# Substitutions in a minibinder against a DUF1934 protein

The target is a DUF1934 domain-containing protein from Bacillota.

Target sequence: MRMKDVIISVTGVQQGVNGPDAMELVTAGQYGQDEKETLLTWQESELTGMEGTKTSLCVQPRSVVLSREGTLNTRMEFEEGRKRYFLYETPFGSATMGLNTRRIVNRLGAHGGEIEIDYSVDMDDTIVGRNRFFIRVQEPRPSHISDVTYPN

Starting binder sequence: SFAAVVERFAEENRERLRRLLPADADYLRVGPDREERTPRLEAVRDDGDGEEPEARPVDDPRVRRLVARLYAQLHFYGMFDGRLYGLEIRLYLR

Predicted structure:
């Protein structure tokens, strides 16, 4: 699969005490698509507290897998209508988490696009979070044609 | 905010934590050991008399599971999930 440079915008929306909270990240990453899947990947940084972690999103017709590898390790498989489970590891122990995917809206194409995932996470069938990921993938906008600067 | 999630978690679990922790504990301290960079989970008694608070390690699996639930709530809260592992969190048992 051939990968190309892109700009990735990630918006996470969660239920907060006074209604929804939203967090945004814009970063550079890699994007590719073939007949089987779409792959999106980026390096995390100190801004997100996950320096040394590579985050990937593998999008297939019926599922999306979010993976984090490095200083943090996570694998979450999203599939509408099918409850999945994943291991969430913390420094103080691990827990089997339930992943309930309410909706996936995939509008990713050859040149980028958008994907949205609405889901909830539970521990022992008790909801610990309701989240929505919205990811936009854009090819880099051409800046100015390079200016040639000559010494005086 | 992370603080709001922590405060709500502490309120919802205060009675259970009181039953699982030493009766004289004022709070549960969760976070990296700043000196050794290892995770710590400690019941802390702080008499407020200017002396160093007395901290005792907690190894109860029921407490560890509650703390794992807190981390899950914070992790799936937003894009700041990784930074929570560098924070010291105090769950007061008032």
């Amino acid at each position: 699969m051939r990968m190309k440079d892109v700009i990735i915008s990630v918006t996470g929306v969660q239920q907060g005490v006074n209604g929804p909270d939203a967090m945004e990240l814009v970063t550079a990453g890699q994007y590719g698509q073939d007949e089987k899947e779409t792959l999106l990947t980026w390096q995390e940084s100190e801004l997100t507290g996950m320096e040394g972690t590579k985050t990937s999103l593998c999008v297939q017709p019926r599922s999306v897998v979010l993976s984090r590898e490095g200083t943090l390790n996570t694998r979450m498989e999203f599939e509408e209508g099918r409850k999945r489970y994943f291991l969430y590891e913390t420094p103080f122990g691990s827990a089997t988490m339930g992943l309930n995917t309410r909706r996936i809206v995939n509008r990713l194409g050859a040149h980028g696009g958008e994907i949205e995932i609405d889901y909830s996470v539970d521990m022992d069938d008790t909801i610990v979070g309701r989240n929505r990921f919205f990811i936009r993938v854009q090819e880099p906008r051409p800046s100015h044609i390079s200016d040639v600067t000559y010494p005086n | 905010s992370f603080a709001a999630v922590v405060e709500r978690f502490a309120e919802e679990n205060r009675e259970r934590l009181r039953r699982l922790l030493p009766a004289d504990a004022d709070y549960l301290r969760v976070g990296p050991d700043r000196e050794e960079r290892t995770p710590r989970l400690e019941a802390v008694r702080d008499d407020g008399d200017g002396e160093e608070p007395e901290a005792r390690p907690v190894d109860d699996p029921r407490v560890r599971r509650l703390v794992a639930r807190l981390y899950a709530q914070l992790h799936f809260y937003g894009m700041f999930d990784g930074r929570l592992y560098g924070l010291e969190i105090r769950l007061y048992l008032r």

All structures here are computed rather than measured, and every effect on binding is a prediction drawn from how a model judged the interface.

Mutant 1. What does Q73→E do in the binder's second helix? The glutamine rests against target V128. Result: the mutant ranks higher than the starting design, and E73 enters the parent sequence. Glutamate is about the same size and still lies against V128. The added negative charge may suit its surroundings, but no new contact explains the gain.

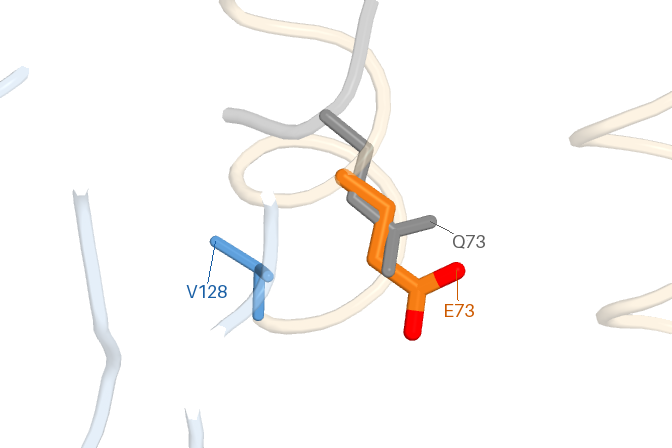
Q73→E beside target V128, with the old side chain in gray, the new one in orange and target residues in blue. In every panel, a dashed line is a polar contact in that particular model; a bond that most other predictions lack is treated as absent in the text.

Mutant 2. How does the binder respond to an added hydroxyl, F76→Y? This phenylalanine, also in the second helix, sits against target G12 and M23. Result: it ranks lower, so the parent sequence keeps F76. The tyrosine lies against target V13, Q14 and D21 and hydrogen bonds to the backbone of D21 and M23. Satisfying the hydroxyl may draw the ring away from a nonpolar resting place, at a cost the new bonds do not repay.

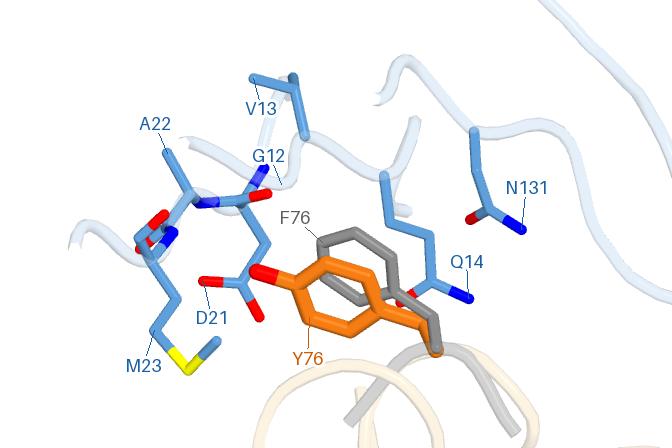
F76→Y with target G12, V13, Q14, D21, A22, M23 and N131.

Mutant 3. What follows from P32→R in a binder loop? The proline only grazes target F92. Result: the mutant ranks above the parent sequence, and R32 is carried forward. The arginine finds no lasting partner on the target, but elsewhere binder R8 now meets target V17, binder Y71 meets P91, and binder Y85 packs against Y88. The benefit is probably indirect, perhaps because replacing a rigid proline lets the binder settle differently.

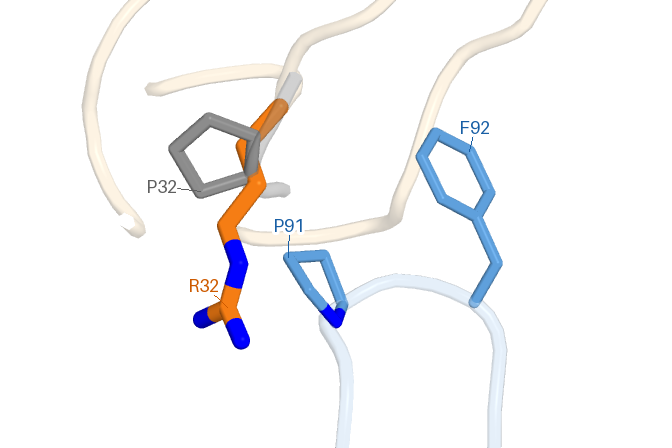
P32→R near target P91 and F92.

Mutant 4. What happens when Y71→A, F76→Y and R83→K are combined? Binder Y71 lies against target T90, P91 and F92, and its backbone hydrogen bonds to Y88. Binder F76 covers target G12, V13, Q14, M23 and N131, while binder R83, in the third helix, touches G49. Result: this combination ranks far lower and is discarded. The model cannot place the binder with confidence, so there are no reliable new contacts to read. Losing the large Y71 ring is a plausible cause, and F76→Y has already ranked lower alone, but the blame cannot be divided.

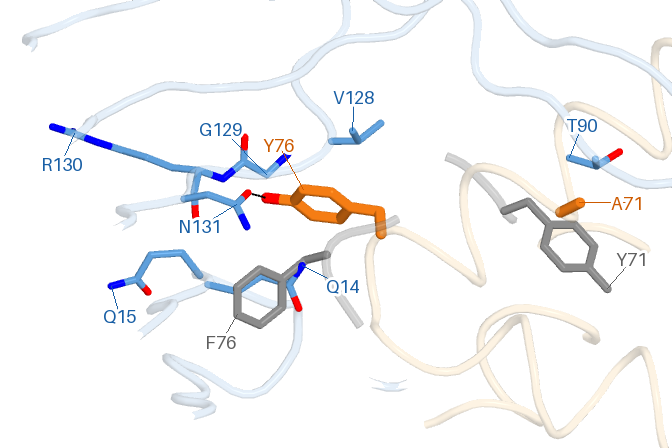
F76→Y and Y71→A with target Q14, Q15, T90 and V128 through N131.

Mutant 5. How does the interface take A68→V? This alanine in the binder's second helix makes only faint contact with target M123. Result: a higher rank brings V68 into the parent sequence. Valine reaches target F92, G93 and M123, suggesting that its extra methyl groups fill space that alanine leaves empty. Binder R65 also gains a hydrogen bond to the backbone of target S94 and contact with M123, and binder A4 meets V17. In exchange, binder A72 loses target M97 and M123, and binder S1 loses its backbone bond to D21.

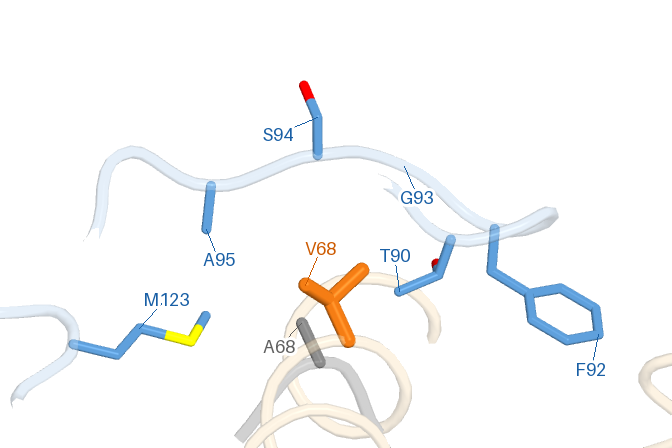
A68→V among target T90, F92, G93, S94, A95 and M123.

Mutant 6. What comes of introducing phenylalanine through V30→F, H75→F and Y85→F? Binder V30, in the first strand, touches target F92, and binder H75 touches Y88. Binder Y85, in the third helix, rests on target L72 and hydrogen bonds to Y88. Result: the mutant ranks higher, and all three substitutions are kept. F30 stays on target F92, F75 spreads across M76, F86 and Y88, and F85 gives up the hydrogen bond while lying against Y88, T90 and P91. Binder R32 also reaches target P91. Nonpolar rings seem to suit this largely hydrophobic surface, though no single substitution can claim the credit.

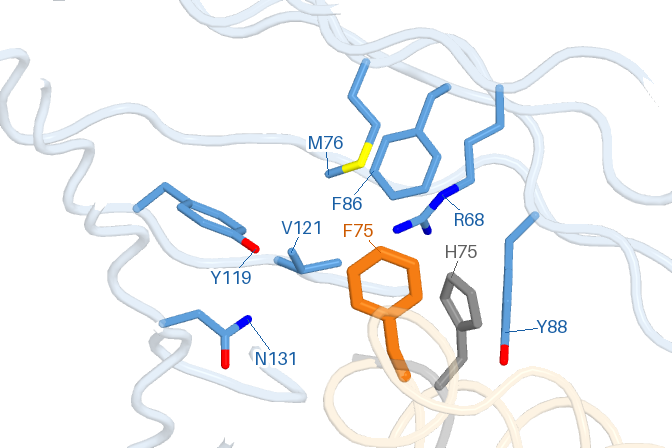
H75→F with target R68, M76, F86, Y88, Y119, V121 and N131.

Mutant 7. What is the effect of L41→Y in the binder's second strand? The leucine is among the side chains gathered around target F92. Result: the mutant ranks far below the parent sequence, and L41 stays. Tyrosine still touches F92 and even hydrogen bonds to its backbone. However, binder F30 loses F92, binder Y71 loses T90, and binder R65 loses its bond to S94. The larger ring probably crowds its neighbors out of position, outweighing the contacts that appear elsewhere.

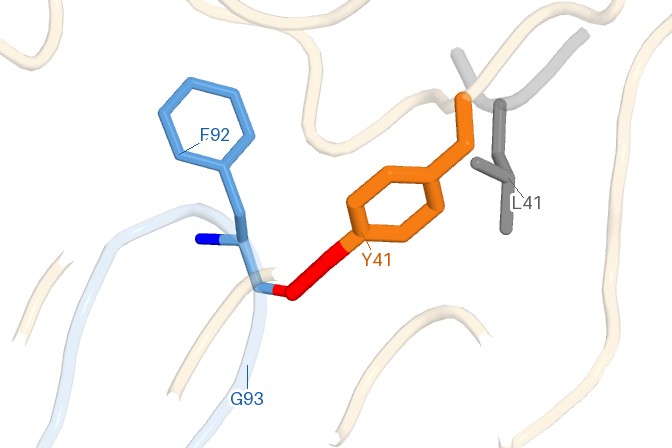
L41→Y beside target F92 and G93.

Mutant 8. How does P39→A play out? This proline, in a binder loop, sits against target P91 and F92. Result: it ranks far lower and is not adopted. Alanine keeps F92 but no longer reaches P91, and binder R32 loses P91 as well. The proline ring likely provides both a nonpolar surface for the target's loop and the stiffness that holds the binder's loop in place.

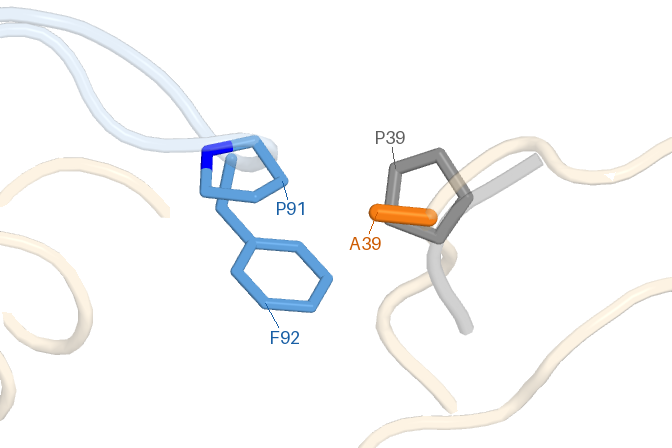
P39→A next to target P91 and F92.

Mutant 9. What does the charge reversal R40→E do? The arginine, in the binder's second strand, hardly contacts target F92. Result: the substitution ranks lower, leaving the parent sequence unchanged. Glutamate is just as marginal a contact, but binder R32 loses target P91, and binder F76 shifts from G12 and V13 toward V121 and N131. The target's acidic residues might disfavor another negative charge here, though the direct contacts do not explain the drop.

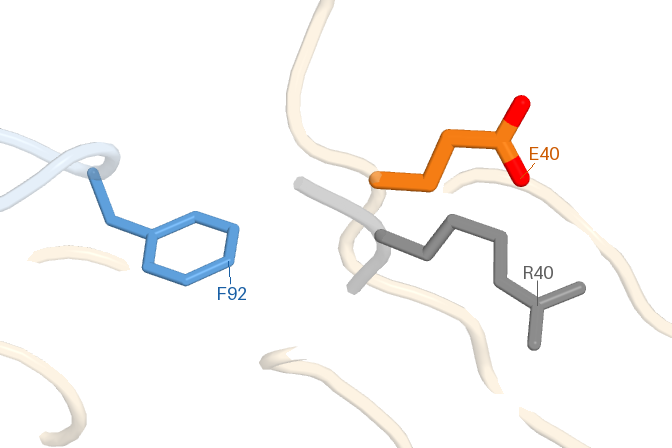
R40→E near target F92.

Mutant 10. What do G31→L, R64→L and R83→H do together? Binder G31, in the first strand, just brushes target F92. Binder R64, in the second helix, lies against that same ring, and binder R83 touches target G49. Result: the mutant ranks far lower, and none of its substitutions is retained. No dependable binding arrangement emerges. Leucine may not fit where glycine sits, or either arginine may be needed, and this mutant cannot separate those explanations.

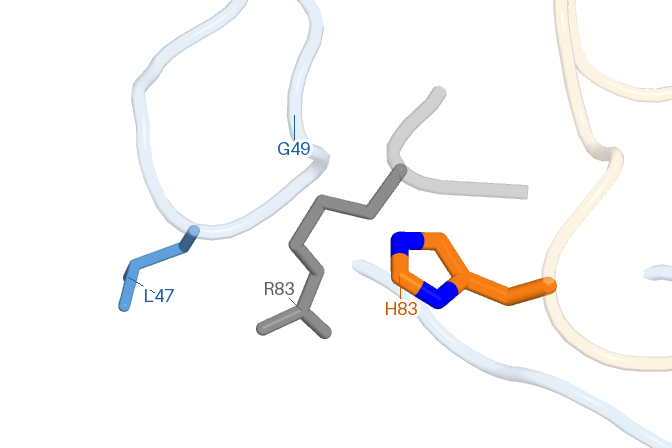
R83→H near target L47 and G49, with the mutant laid onto the earlier design's pose.

Mutant 11. Does it matter whether binder position 30 is aromatic? F30→L replaces a ring that rests on target F92. Result: the two rank about the same, and the parent sequence retains F30. Leucine also contacts F92, while binder A72 loses target Y88. A sizeable hydrophobic side chain appears to be enough here, which hints that the gain in mutant 6 does not depend on a ring at this position.

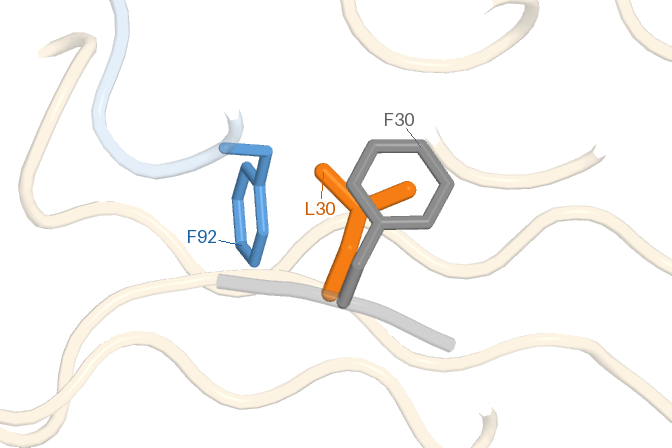
F30→L beside target F92.

Mutant 12. What changes with G82→D in the binder's third helix? The glycine forms a backbone-to-backbone hydrogen bond with target T48. Result: the rank is essentially unchanged, so G82 remains. Aspartate preserves that bond and adds contact with target G49, M50 and L72, while other contacts are traded along the binder's second helix. There seems to be room for a side chain, but a charged group may gain little from these nonpolar neighbors.

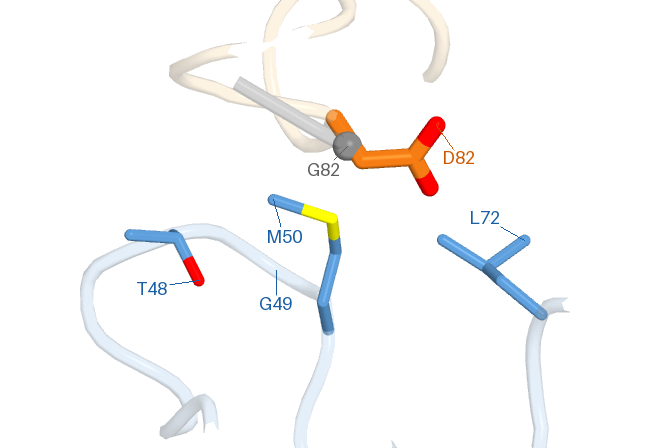
G82→D with target T48, G49, M50 and L72.

Mutant 13. And what about G82→P? It replaces the same binder glycine, whose backbone bonds to target T48. Result: proline ranks lower and is set aside. It touches target G49 and M50, but the T48 bond disappears, and binder F75 loses target M76 and F86. Proline has no backbone NH and restricts the chain's shape. Since aspartate alone keeps both the bond and the rank, the backbone probably matters more here than side-chain contact.

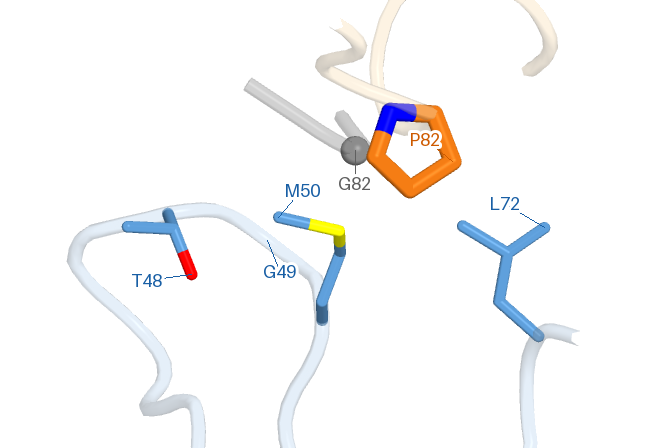
G82→P with target T48, G49, M50 and L72.

Mutant 14. How do R8→W, F80→T and G82→D behave as a set? Binder R8, in the first helix, touches target V17. Binder F80, in the second, sits against target G12, M23 and F133, and binder G82 has its backbone bond to T48. Result: the set ranks far lower and is dropped. W8 still meets V17, but T80 lies by target M50 and L72, away from the phenylalanine's patch. D82 loses the T48 bond and only skims T71 and L72, while binder F75 loses M76 and F86. G82→D alone makes little difference, so removing the F80 ring is a reasonable suspect, although W8 or the combination could also be responsible.

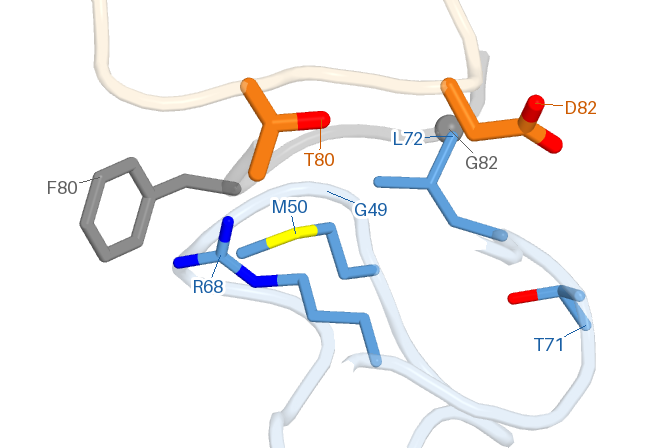
F80→T and G82→D with target G49, M50, R68, T71 and L72, the old binder laid onto the new pose.

Mutant 15. What does extra bulk do in A72→V? This alanine in the binder's second helix touches target Y88 and M97. Result: the mutant ranks about level with the parent sequence, which keeps A72. Valine contacts target M97, M123 and V128 but not Y88. Meanwhile binder R65 loses M123 and its bond to S94, and binder R32 loses P91. The gains and losses appear to cancel.

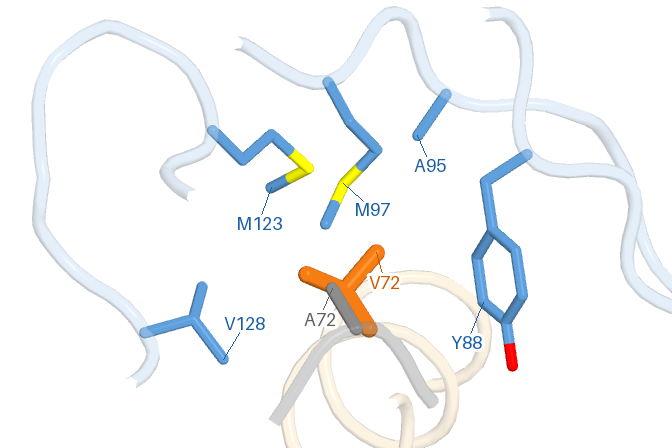
A72→V among target Y88, A95, M97, M123 and V128.

The best design overall is mutant 6, which carries V30→F, P32→R, A68→V, Q73→E, H75→F and Y85→F. It ranks far higher than the starting design, and its interface is predicted with confidence.

Final binder sequence: SFAAVVERFAEENRERLRRLLPADADYLRFGRDREERTPRLEAVRDDGDGEEPEARPVDDPRVRRLVVRLYAELFFYGMFDGRLFGLEIRLYLR

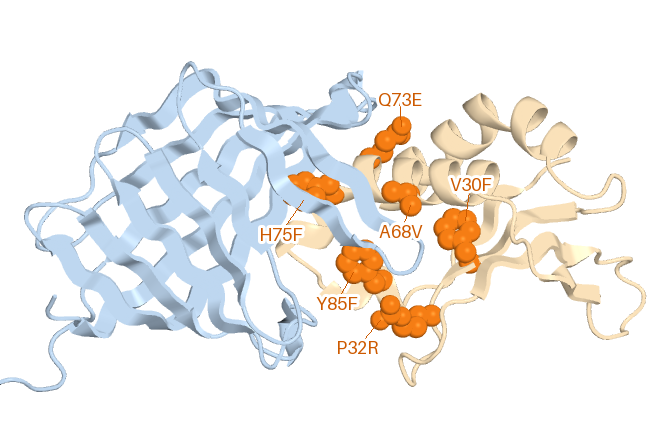
The final complex, with the target in pale blue, the binder in pale orange and side chains that differ from the start as orange spheres.

The predictions favor a binder that fits closely around the target's P91 and F92 loop. Binder F30, P39, L41, R64, V67 and Y71 form that setting, with valine at 68 beside target G93. Proline at 39 and leucine at 41 look especially important, whereas 30 accepts phenylalanine or leucine and 72 accepts alanine or valine.

Across the target's strands, the preference is for nonpolar rings: binder F75 on M76, F86 and Y88, F76 and F80 around G12 and M23, and F85 on Y88, T90 and P91. The support for F75, F80 and F85 comes only from combined substitutions. Modelled polar contacts complete the interface, including binder R65's salt bridge to target D124 and binder G82's backbone bond to T48. Glutamate at 73 and arginine at 32 are also favored, for less clear reasons.

The predictions argue against tyrosine at binder positions 41 and 76, even though each adds hydrogen bonding, and against alanine at 39, glutamate at 40 and proline at 82. They also suggest caution in shrinking Y71 or F80, or in changing G31, R64 and R83 together.